Q: What is the target?

A: A Vibrio tRNA (adenine-N6)-methyltransferase, possibly just one domain of it.

Q: Here is its sequence: MQHQALIERIPQLLEPDGVASFILPKAEGEDFIVLAKQAGLFVGRYCQVQPTTEKPVHRLLFELHLSPCLPVETRLVIREQQGYSEAFCQLTRDFYLKMS

And here is the starting antibody Fv: VH: EVQLVESGGGLIQPGGSLRLSCAASGLSEDGMNMSWVRQAPGKGLEWVSVIAPFDTTFYADSVKGRFTISRDNSKNTLYLQMNSLRAEDTAVYYCARSNGEKISWGQGTLVTVSS VL: DIQMTQSPSSLSASVGDRVTITCQASQDDSNQMNWYQQKPGKAPKLLIYDKSTLYTGVPSRFSGSGSGTDFTFTISSLQPEDIATYYCQQRGKSSVTFGQGTRLEIK

Structure prediction before any mutation:
Amino acid sequence: MQHQALIERIPQLLEPDGVASFILPKAEGEDFIVLAKQAGLFVGRYCQVQPTTEKPVHRLLFELHLSPCLPVETRLVIREQQGYSEAFCQLTRDFYLKMS
Amino acid sequence: EVQLVESGGGLIQPGGSLRLSCAASGLSEDGMNMSWVRQAPGKGLEWVSVIAPFDTTFYADSVKGRFTISRDNSKNTLYLQMNSLRAEDTAVYYCARSNGEKISWGQGTLVTVSS
Amino acid sequence: DIQMTQSPSSLSASVGDRVTITCQASQDDSNQMNWYQQKPGKAPKLLIYDKSTLYTGVPSRFSGSGSGTDFTFTISSLQPEDIATYYCQQRGKSSVTFGQGTRLEIK
Repeated sequence: MQHQALIERIPQLLEPDGVASFILPKAEGEDFIVLAKQAGLFVGRYCQVQPTTEKPVHRLLFELHLSPCLPVETRLVIREQQGYSEAFCQLTRDFYLKMS
Repeated sequence: EVQLVESGGGLIQPGGSLRLSCAASGLSEDGMNMSWVRQAPGKGLEWVSVIAPFDTTFYADSVKGRFTISRDNSKNTLYLQMNSLRAEDTAVYYCARSNGEKISWGQGTLVTVSS
Repeated sequence: DIQMTQSPSSLSASVGDRVTITCQASQDDSNQMNWYQQKPGKAPKLLIYDKSTLYTGVPSRFSGSGSGTDFTFTISSLQPEDIATYYCQQRGKSSVTFGQGTRLEIK
């Protein structure tokens, strides 16, 4: 899947103070963020998601902005055994762009 | 637990340059901010700079254009290049690593800017 | 830039007293507000983050509260080991700012 085409459209889809929110697998999310920075976007909130305290980070939840901002980073541990918990889904903002 | 050790402080004349290093030992995670915070003798804490994940950098207004933060992930080392030093830059410089919920500090390195 | 005005600049209290320190931000920027303790010759220690969340290992006599531009740090029952300088810190969109500090002494 090519994320670059979506990233290049994000500035056209956002109001100046707008925020685009994403949930991606860790490696894909990291690659997405690198491409987004190259396209002039800035990371805001940045959450590393673990299934449990003993398992590695599997997902990234992050926000992209049009203007420079100091990232606010957090770590979320989800106790659900089969993927995203209801708590994690409730953290998802209304403005959400999902890549497949 | 990560230990942070600052080095490179010393006495320098105004207008000079100095590079501080902060070596991290132990496990390092890519998702953490690394920062420089300074404290002038007898004064409070002053944030200097941060390098966030994916190398986004921010600076206090008092140091913009003179200081550059960087890191070398292969060496687990944070740097602060300080140019055009002024007497007001005299302080103990601390390195810190955080993700907003957990934070580790070094013991600091003294920089003195004096004729 | 956001300025942090911390009050009082120094405070003397007895063991067992309730101690209150306040910080006021110059703007409401949905700040992440933190509180630090610093003992002489030591690096700062984080006590409270995100306004009211207690950092791991910090005694429950410490607490934080506040919203908007007004924030409060409280020690419910002062202990001798709490002698230190305390700092508030805001973390906004593009800057980090400390208050000027409050030196706390035991009578």

Where do they meet?

A: Mainly along target residues Cys69 to Arg75, and nearby at Ile33, Lys37 and Tyr46. Binder residues are marked HC or LC, for heavy or light chain, and numbered sequentially along each; unmarked residues are the target's. Every structure and binding change here is computed, not measured. Each mutant is compared with the template, the best design so far.

Q: Does valine in place of HC Met32, with leucine in place of HC Phe54 and alanine in place of LC Val96, weaken or strengthen association?

A: It is predicted to weaken it. No reliable pose emerges. HC Phe54 lies against Glu30, Ile33 and Tyr46 in the template, while the other two hardly reach the target, so the missing ring is a plausible but unproven cause.

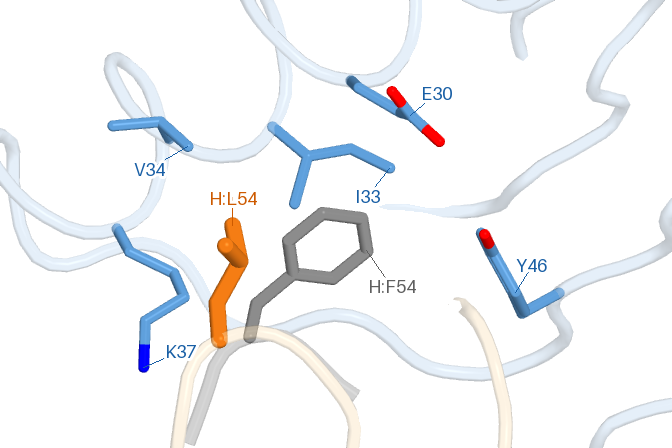
Leucine (orange) in place of HC Phe54 (gray), overlaid on the template's pose, with target Glu30, Ile33 and Tyr46 in blue. Each close-up shows one of several predicted models, with close polar atoms joined by dashes; the description keeps to bonds found in a majority of the models.

Q: Does arginine in place of HC Pro53, with phenylalanine in place of HC Ser98, reduce affinity?

A: No, predicted affinity rises, and this becomes the template. Arginine keeps proline's contact with Tyr46 and adds a salt bridge to Glu73, which HC position 98 only grazes either way. Charge pairing may explain the gain, though neither substitution is tested alone.

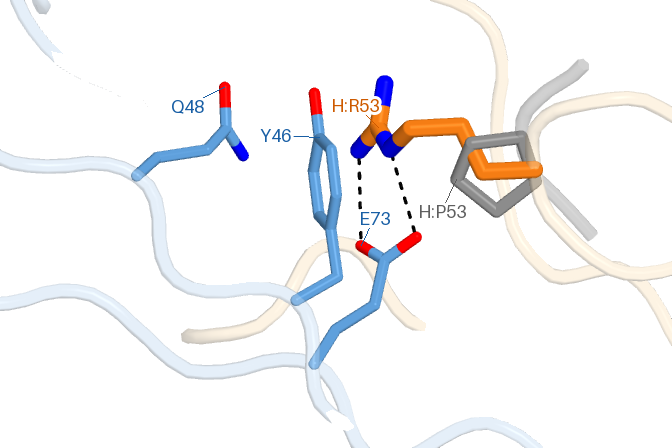
Arginine in place of HC Pro53, with target Tyr46, Gln48 and Glu73.

Q: Consider asparagine in place of HC Gly100. Does it raise, lower or preserve binding?

A: It raises predicted binding and is kept. Glycine skims Glu73, Thr74 and Arg75, whereas asparagine settles against the first two. A small polar side chain seems to suit this polar stretch.

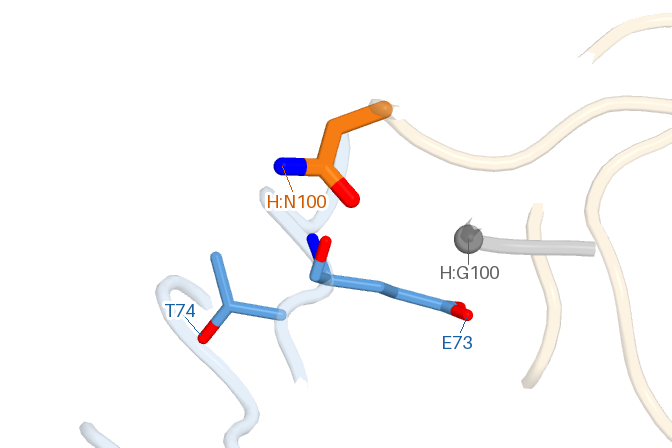
Asparagine in place of HC Gly100, with target Glu73 and Thr74 and the earlier binder overlaid on the new pose.

Q: I'm worried about alanine in place of HC Thr56, tyrosine in place of HC Phe58 and valine in place of HC Asn100. Should I be?

A: Yes, binding is predicted to worsen. Tyrosine adds a hydrogen bond to the Cys69 backbone, but valine loses asparagine's close fit with Glu73 and Thr74. Alanine, like threonine, makes little contact. The losses may mask a useful substitution.

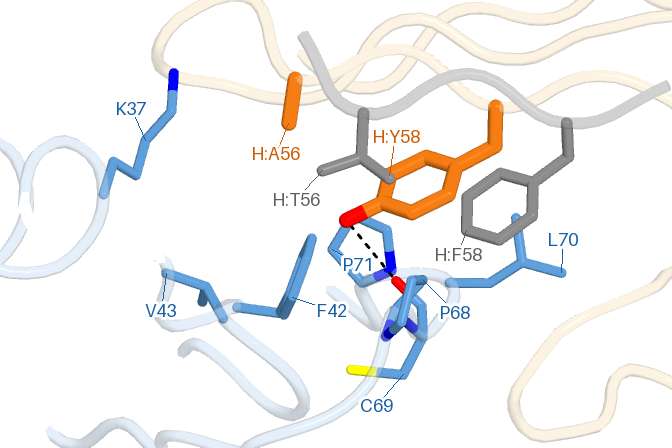
Tyrosine in place of HC Phe58 and alanine in place of HC Thr56, with target Lys37, Phe42 and Pro68 to Pro71.

Q: Do proline in place of HC Arg53, leucine in place of HC Asn100 and valine in place of LC Asp29 make the binder stickier?

A: No, less sticky in the prediction. Proline gives up the Glu73 salt bridge, and leucine holds only Thr74, so two contacts with Glu73 go, although others form elsewhere. LC position 29 has no lasting contact either way.

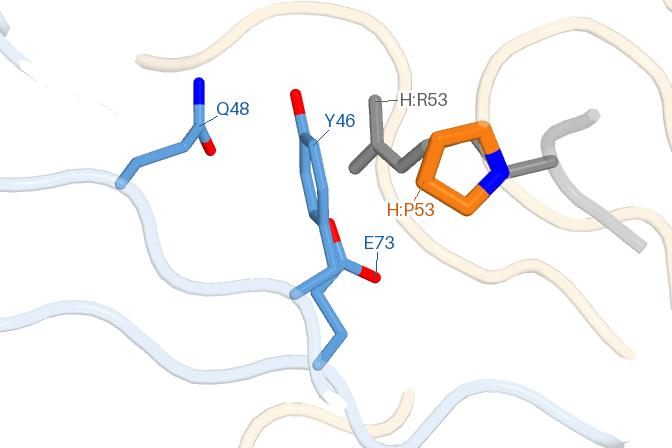
Proline in place of HC Arg53, with target Tyr46, Gln48 and Glu73.

Q: Is association weaker or stronger with threonine in place of HC Ala52, asparagine in place of HC Thr56 and tyrosine in place of HC Phe58?

A: Stronger, as modelled, and all three carry forward. Threonine stays on Pro71, asparagine turns a glancing contact with Phe42 into a close one, and tyrosine bonds to the Cys69 backbone while resting on Pro68 and Leu70. Its hydroxyl offers a hydrogen bond that phenylalanine cannot, but the credit belongs to the set.

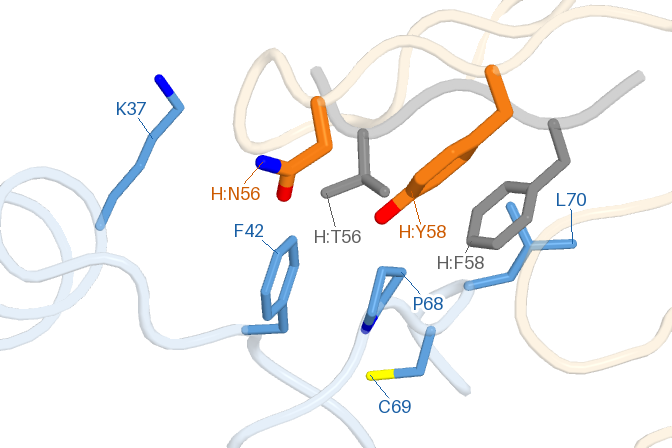
Tyrosine in place of HC Phe58 and asparagine in place of HC Thr56, with target Phe42 and Pro68 to Leu70.

Q: Does aspartate in place of LC Gly92, with proline in place of LC Lys93, reduce affinity?

A: Yes, computed affinity falls. Aspartate brushes Leu70 as glycine does, and proline keeps the backbone hydrogen bond with Leu70 while adding contact with Cys69. The contacts don't explain the decline.

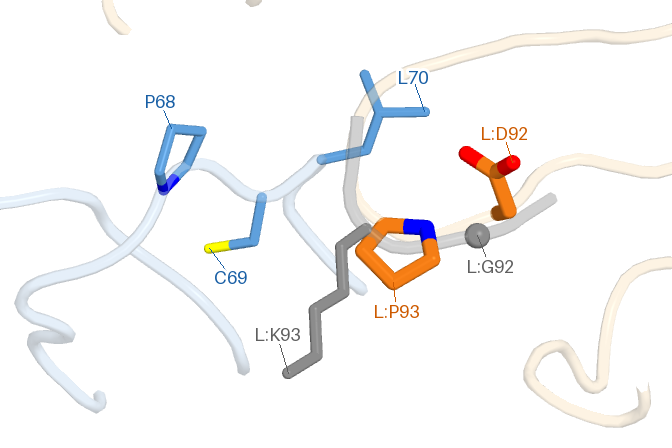
Proline in place of LC Lys93 and aspartate in place of LC Gly92, with target Pro68 to Leu70.

Q: Consider asparagine in place of HC Arg53 and methionine in place of LC Lys93. What happens to binding?

A: It is predicted to drop sharply. There is no trustworthy pose to inspect. Asparagine is shorter than arginine and cannot form its salt bridge with Glu73, but methionine, at a position whose backbone pairs with Leu70, may share the blame.

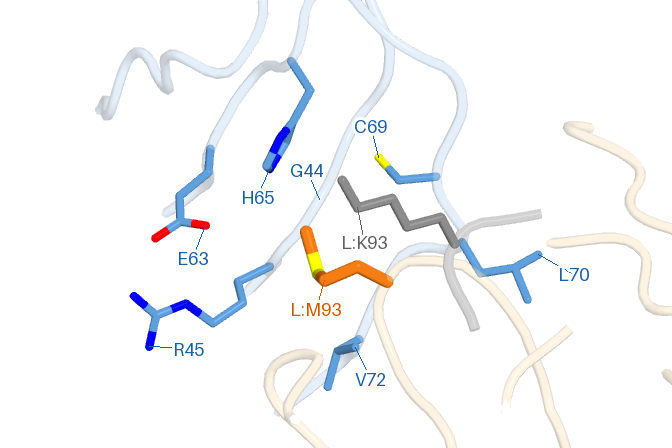
Methionine in place of LC Lys93, with target His65, Cys69 and Leu70.

Q: Might tyrosine in place of HC Arg53, leucine in place of HC Asn99 and tyrosine in place of LC Gly92 wreck binding?

A: Yes, it is predicted to be far worse. The HC tyrosine keeps Tyr46 and bonds to Glu30, but abandons Glu73. Leucine puts a nonpolar group against that same glutamate, which may leave its charge poorly satisfied. The LC tyrosine finds no stable partner.

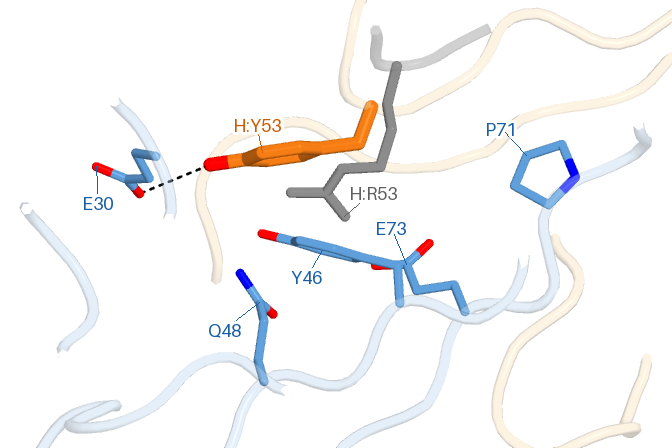
Tyrosine in place of HC Arg53, with target Glu30, Tyr46 and Glu73.

Q: Does tyrosine in place of HC Asn99, with arginine in place of LC Lys93, make it stickier?

A: No, it is expected to be less sticky. Tyrosine gains hydrogen bonds to Gln48 and Arg75, and arginine one to His65. However, HC Asn56 loses its fit against Phe42, and HC Asn100 its fit against Glu73.

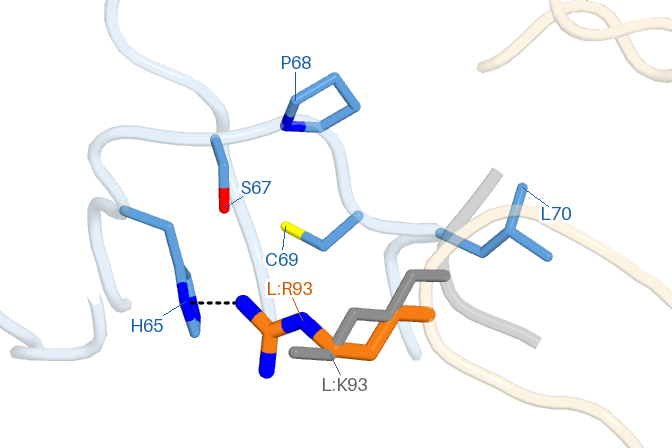
Arginine in place of LC Lys93, with target His65, Cys69 and Leu70.

Q: Does tyrosine in place of HC Asn99 alone weaken or strengthen association?

A: It weakens the predicted association. The bonds to Gln48 and Arg75 recur, and HC Asn100 again loses its packing on Glu73, along with a hydrogen bond to that residue's backbone. The larger ring may gain contacts at its neighbour's expense.

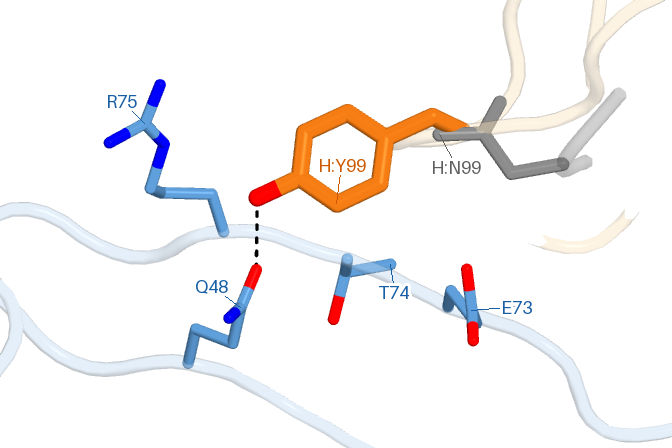
Tyrosine in place of HC Asn99, with target Gln48, Glu73 and Arg75.

Q: Does arginine in place of HC Tyr58, with isoleucine in place of LC Val96, reduce affinity?

A: Yes, modelled affinity declines. Arginine retains Pro68 but loses Leu70 and the Cys69 backbone bond. Isoleucine meets Leu70 more fully than valine, apparently without making up for the ring's removal from this largely nonpolar loop.

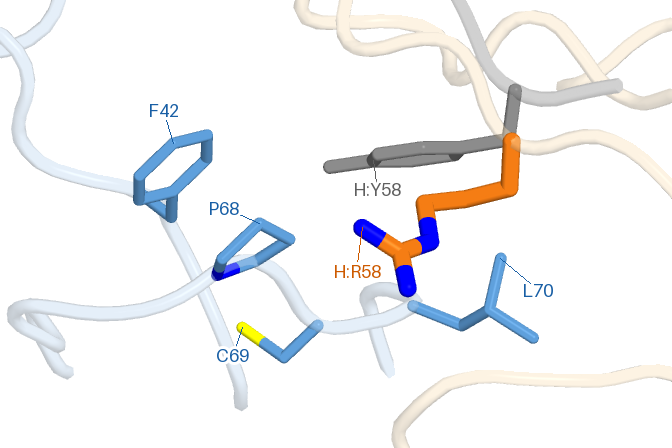
Arginine in place of HC Tyr58, with target Phe42 and Pro68 to Leu70.

Q: Take serine in place of HC Asn56 and threonine in place of LC Asn31. Does binding rise, fall or hold?

A: It is predicted to fall. The shorter serine scarcely reaches Phe42, and threonine loses faint contacts with Leu70 and Val72. HC Asn99 also slips from Glu73, suggesting a looser fit overall.

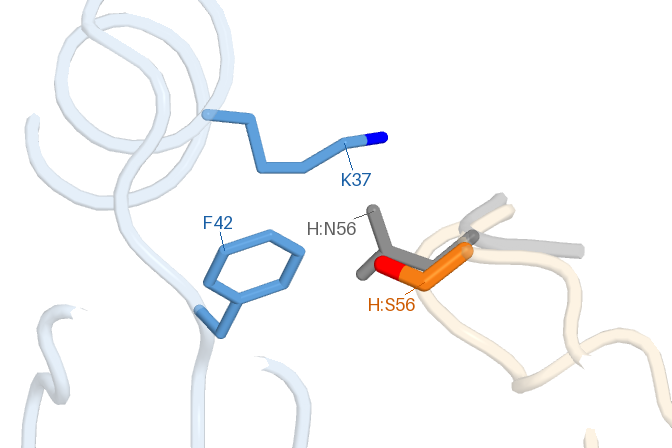
Serine in place of HC Asn56, with target Lys37 and Phe42.

Q: Should I worry about isoleucine in place of HC Asn33 with methionine in place of HC Phe54?

A: Yes, predicted binding worsens greatly. Isoleucine gains contact with Pro71 and Glu73. Methionine keeps target Ile33 and picks up Lys37, but loses Val43, Tyr46 and Pro71. A flexible chain probably covers this hydrophobic patch less well than a ring, though either substitution could contribute.

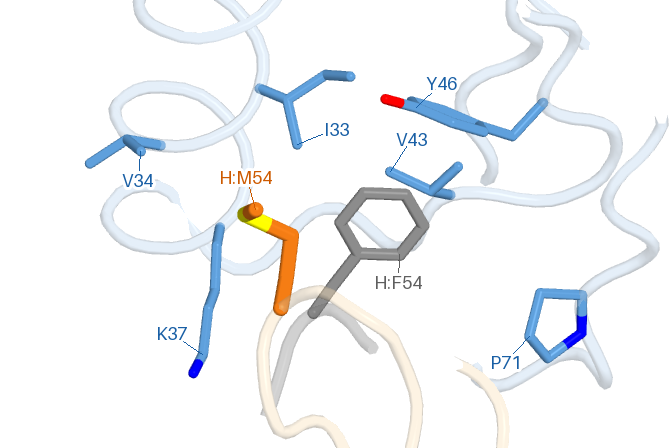
Methionine in place of HC Phe54, with target Ile33, Lys37, Val43, Tyr46 and Pro71.

Q: Is the binder stickier with arginine in place of LC Gln32 and isoleucine in place of LC Val96?

A: Yes, stickier by prediction, and this mutant becomes the template. Where glutamine has no regular partner, the longer arginine bonds to the Pro71 backbone and lies along Val72. Isoleucine again closes on Leu70. The pair comes out ahead even though HC Arg53 loses its salt bridge.

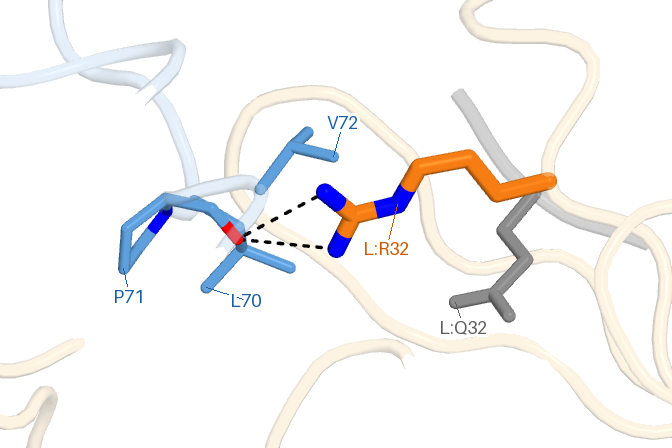
Arginine in place of LC Gln32, with target Leu70, Pro71 and Val72.

Q: Does isoleucine in place of HC Thr52 weaken or strengthen association?

A: It weakens it severely in the prediction, leaving no dependable pose. Alanine and threonine both fit against Pro71, so isoleucine may simply be too bulky.

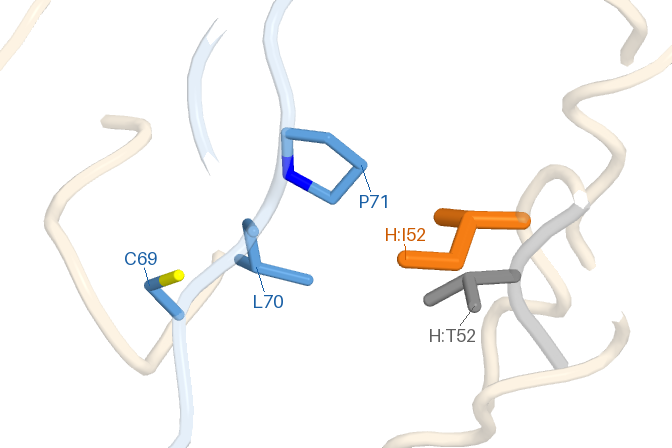
Isoleucine in place of HC Thr52, with target Cys69, Leu70 and Pro71.

Q: Does alanine in place of HC Met32, with tyrosine in place of HC Asn99, reduce affinity?

A: Yes, expected affinity drops. Alanine only grazes Glu73. Tyrosine again bonds to Gln48 and Arg75, while HC positions 33, 99 and 100 lose contacts with Glu73 and LC Arg32 loses its bond to Pro71.

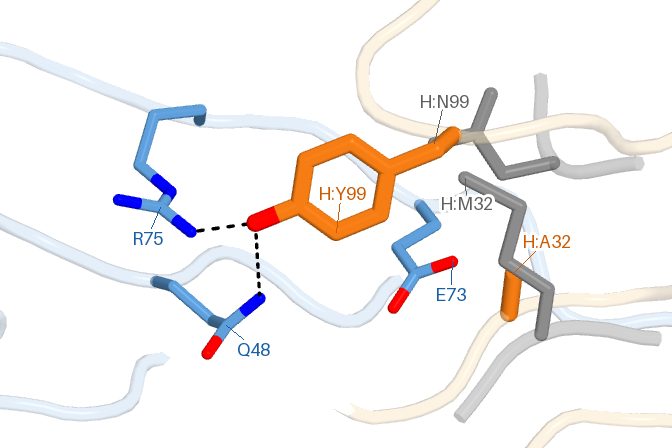
Tyrosine in place of HC Asn99 and alanine in place of HC Met32, with target Gln48, Glu73 and Arg75.

Q: Which design is best overall?

A: The template carrying HC Thr52, Arg53, Asn56, Tyr58, Phe98 and Asn100, with LC Arg32 and Ile96. It is predicted to bind far better than the start, with moderate confidence in its interface.

Its sequence is: VH: EVQLVESGGGLIQPGGSLRLSCAASGLSEDGMNMSWVRQAPGKGLEWVSVITRFDNTYYADSVKGRFTISRDNSKNTLYLQMNSLRAEDTAVYYCARFNNEKISWGQGTLVTVSS VL: DIQMTQSPSSLSASVGDRVTITCQASQDDSNRMNWYQQKPGKAPKLLIYDKSTLYTGVPSRFSGSGSGTDFTFTISSLQPEDIATYYCQQRGKSSITFGQGTRLEIK

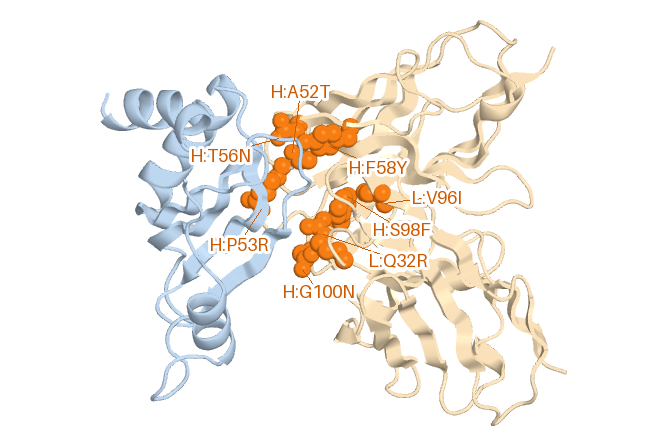
The final complex, with the target pale blue, the binder pale orange and substituted side chains as orange spheres.

Q: So what does this target want from a binder?

A: The predictions favor two aromatic anchors: HC Phe54 on the patch of target Ile33, Val43, Tyr46 and Pro71, and HC Tyr58 on the loop from Pro68 to Leu70. Nearby, they favor a small residue at HC 52 against Pro71, and HC Asn56 against Phe42. Around Glu73 they favor polar partners, namely HC Arg53 and asparagines at HC 33, 99 and 100. LC Arg32, LC Ile96 and the backbone of LC Lys93 complete the hold on Leu70 to Val72. Several of these preferences rest on combined substitutions.

They disfavor isoleucine at HC 52, tyrosine at HC 99, and mutants that remove either aromatic anchor or HC Arg53. Extra hydrogen bonds seem a poor trade when they cost the close fit around Glu73.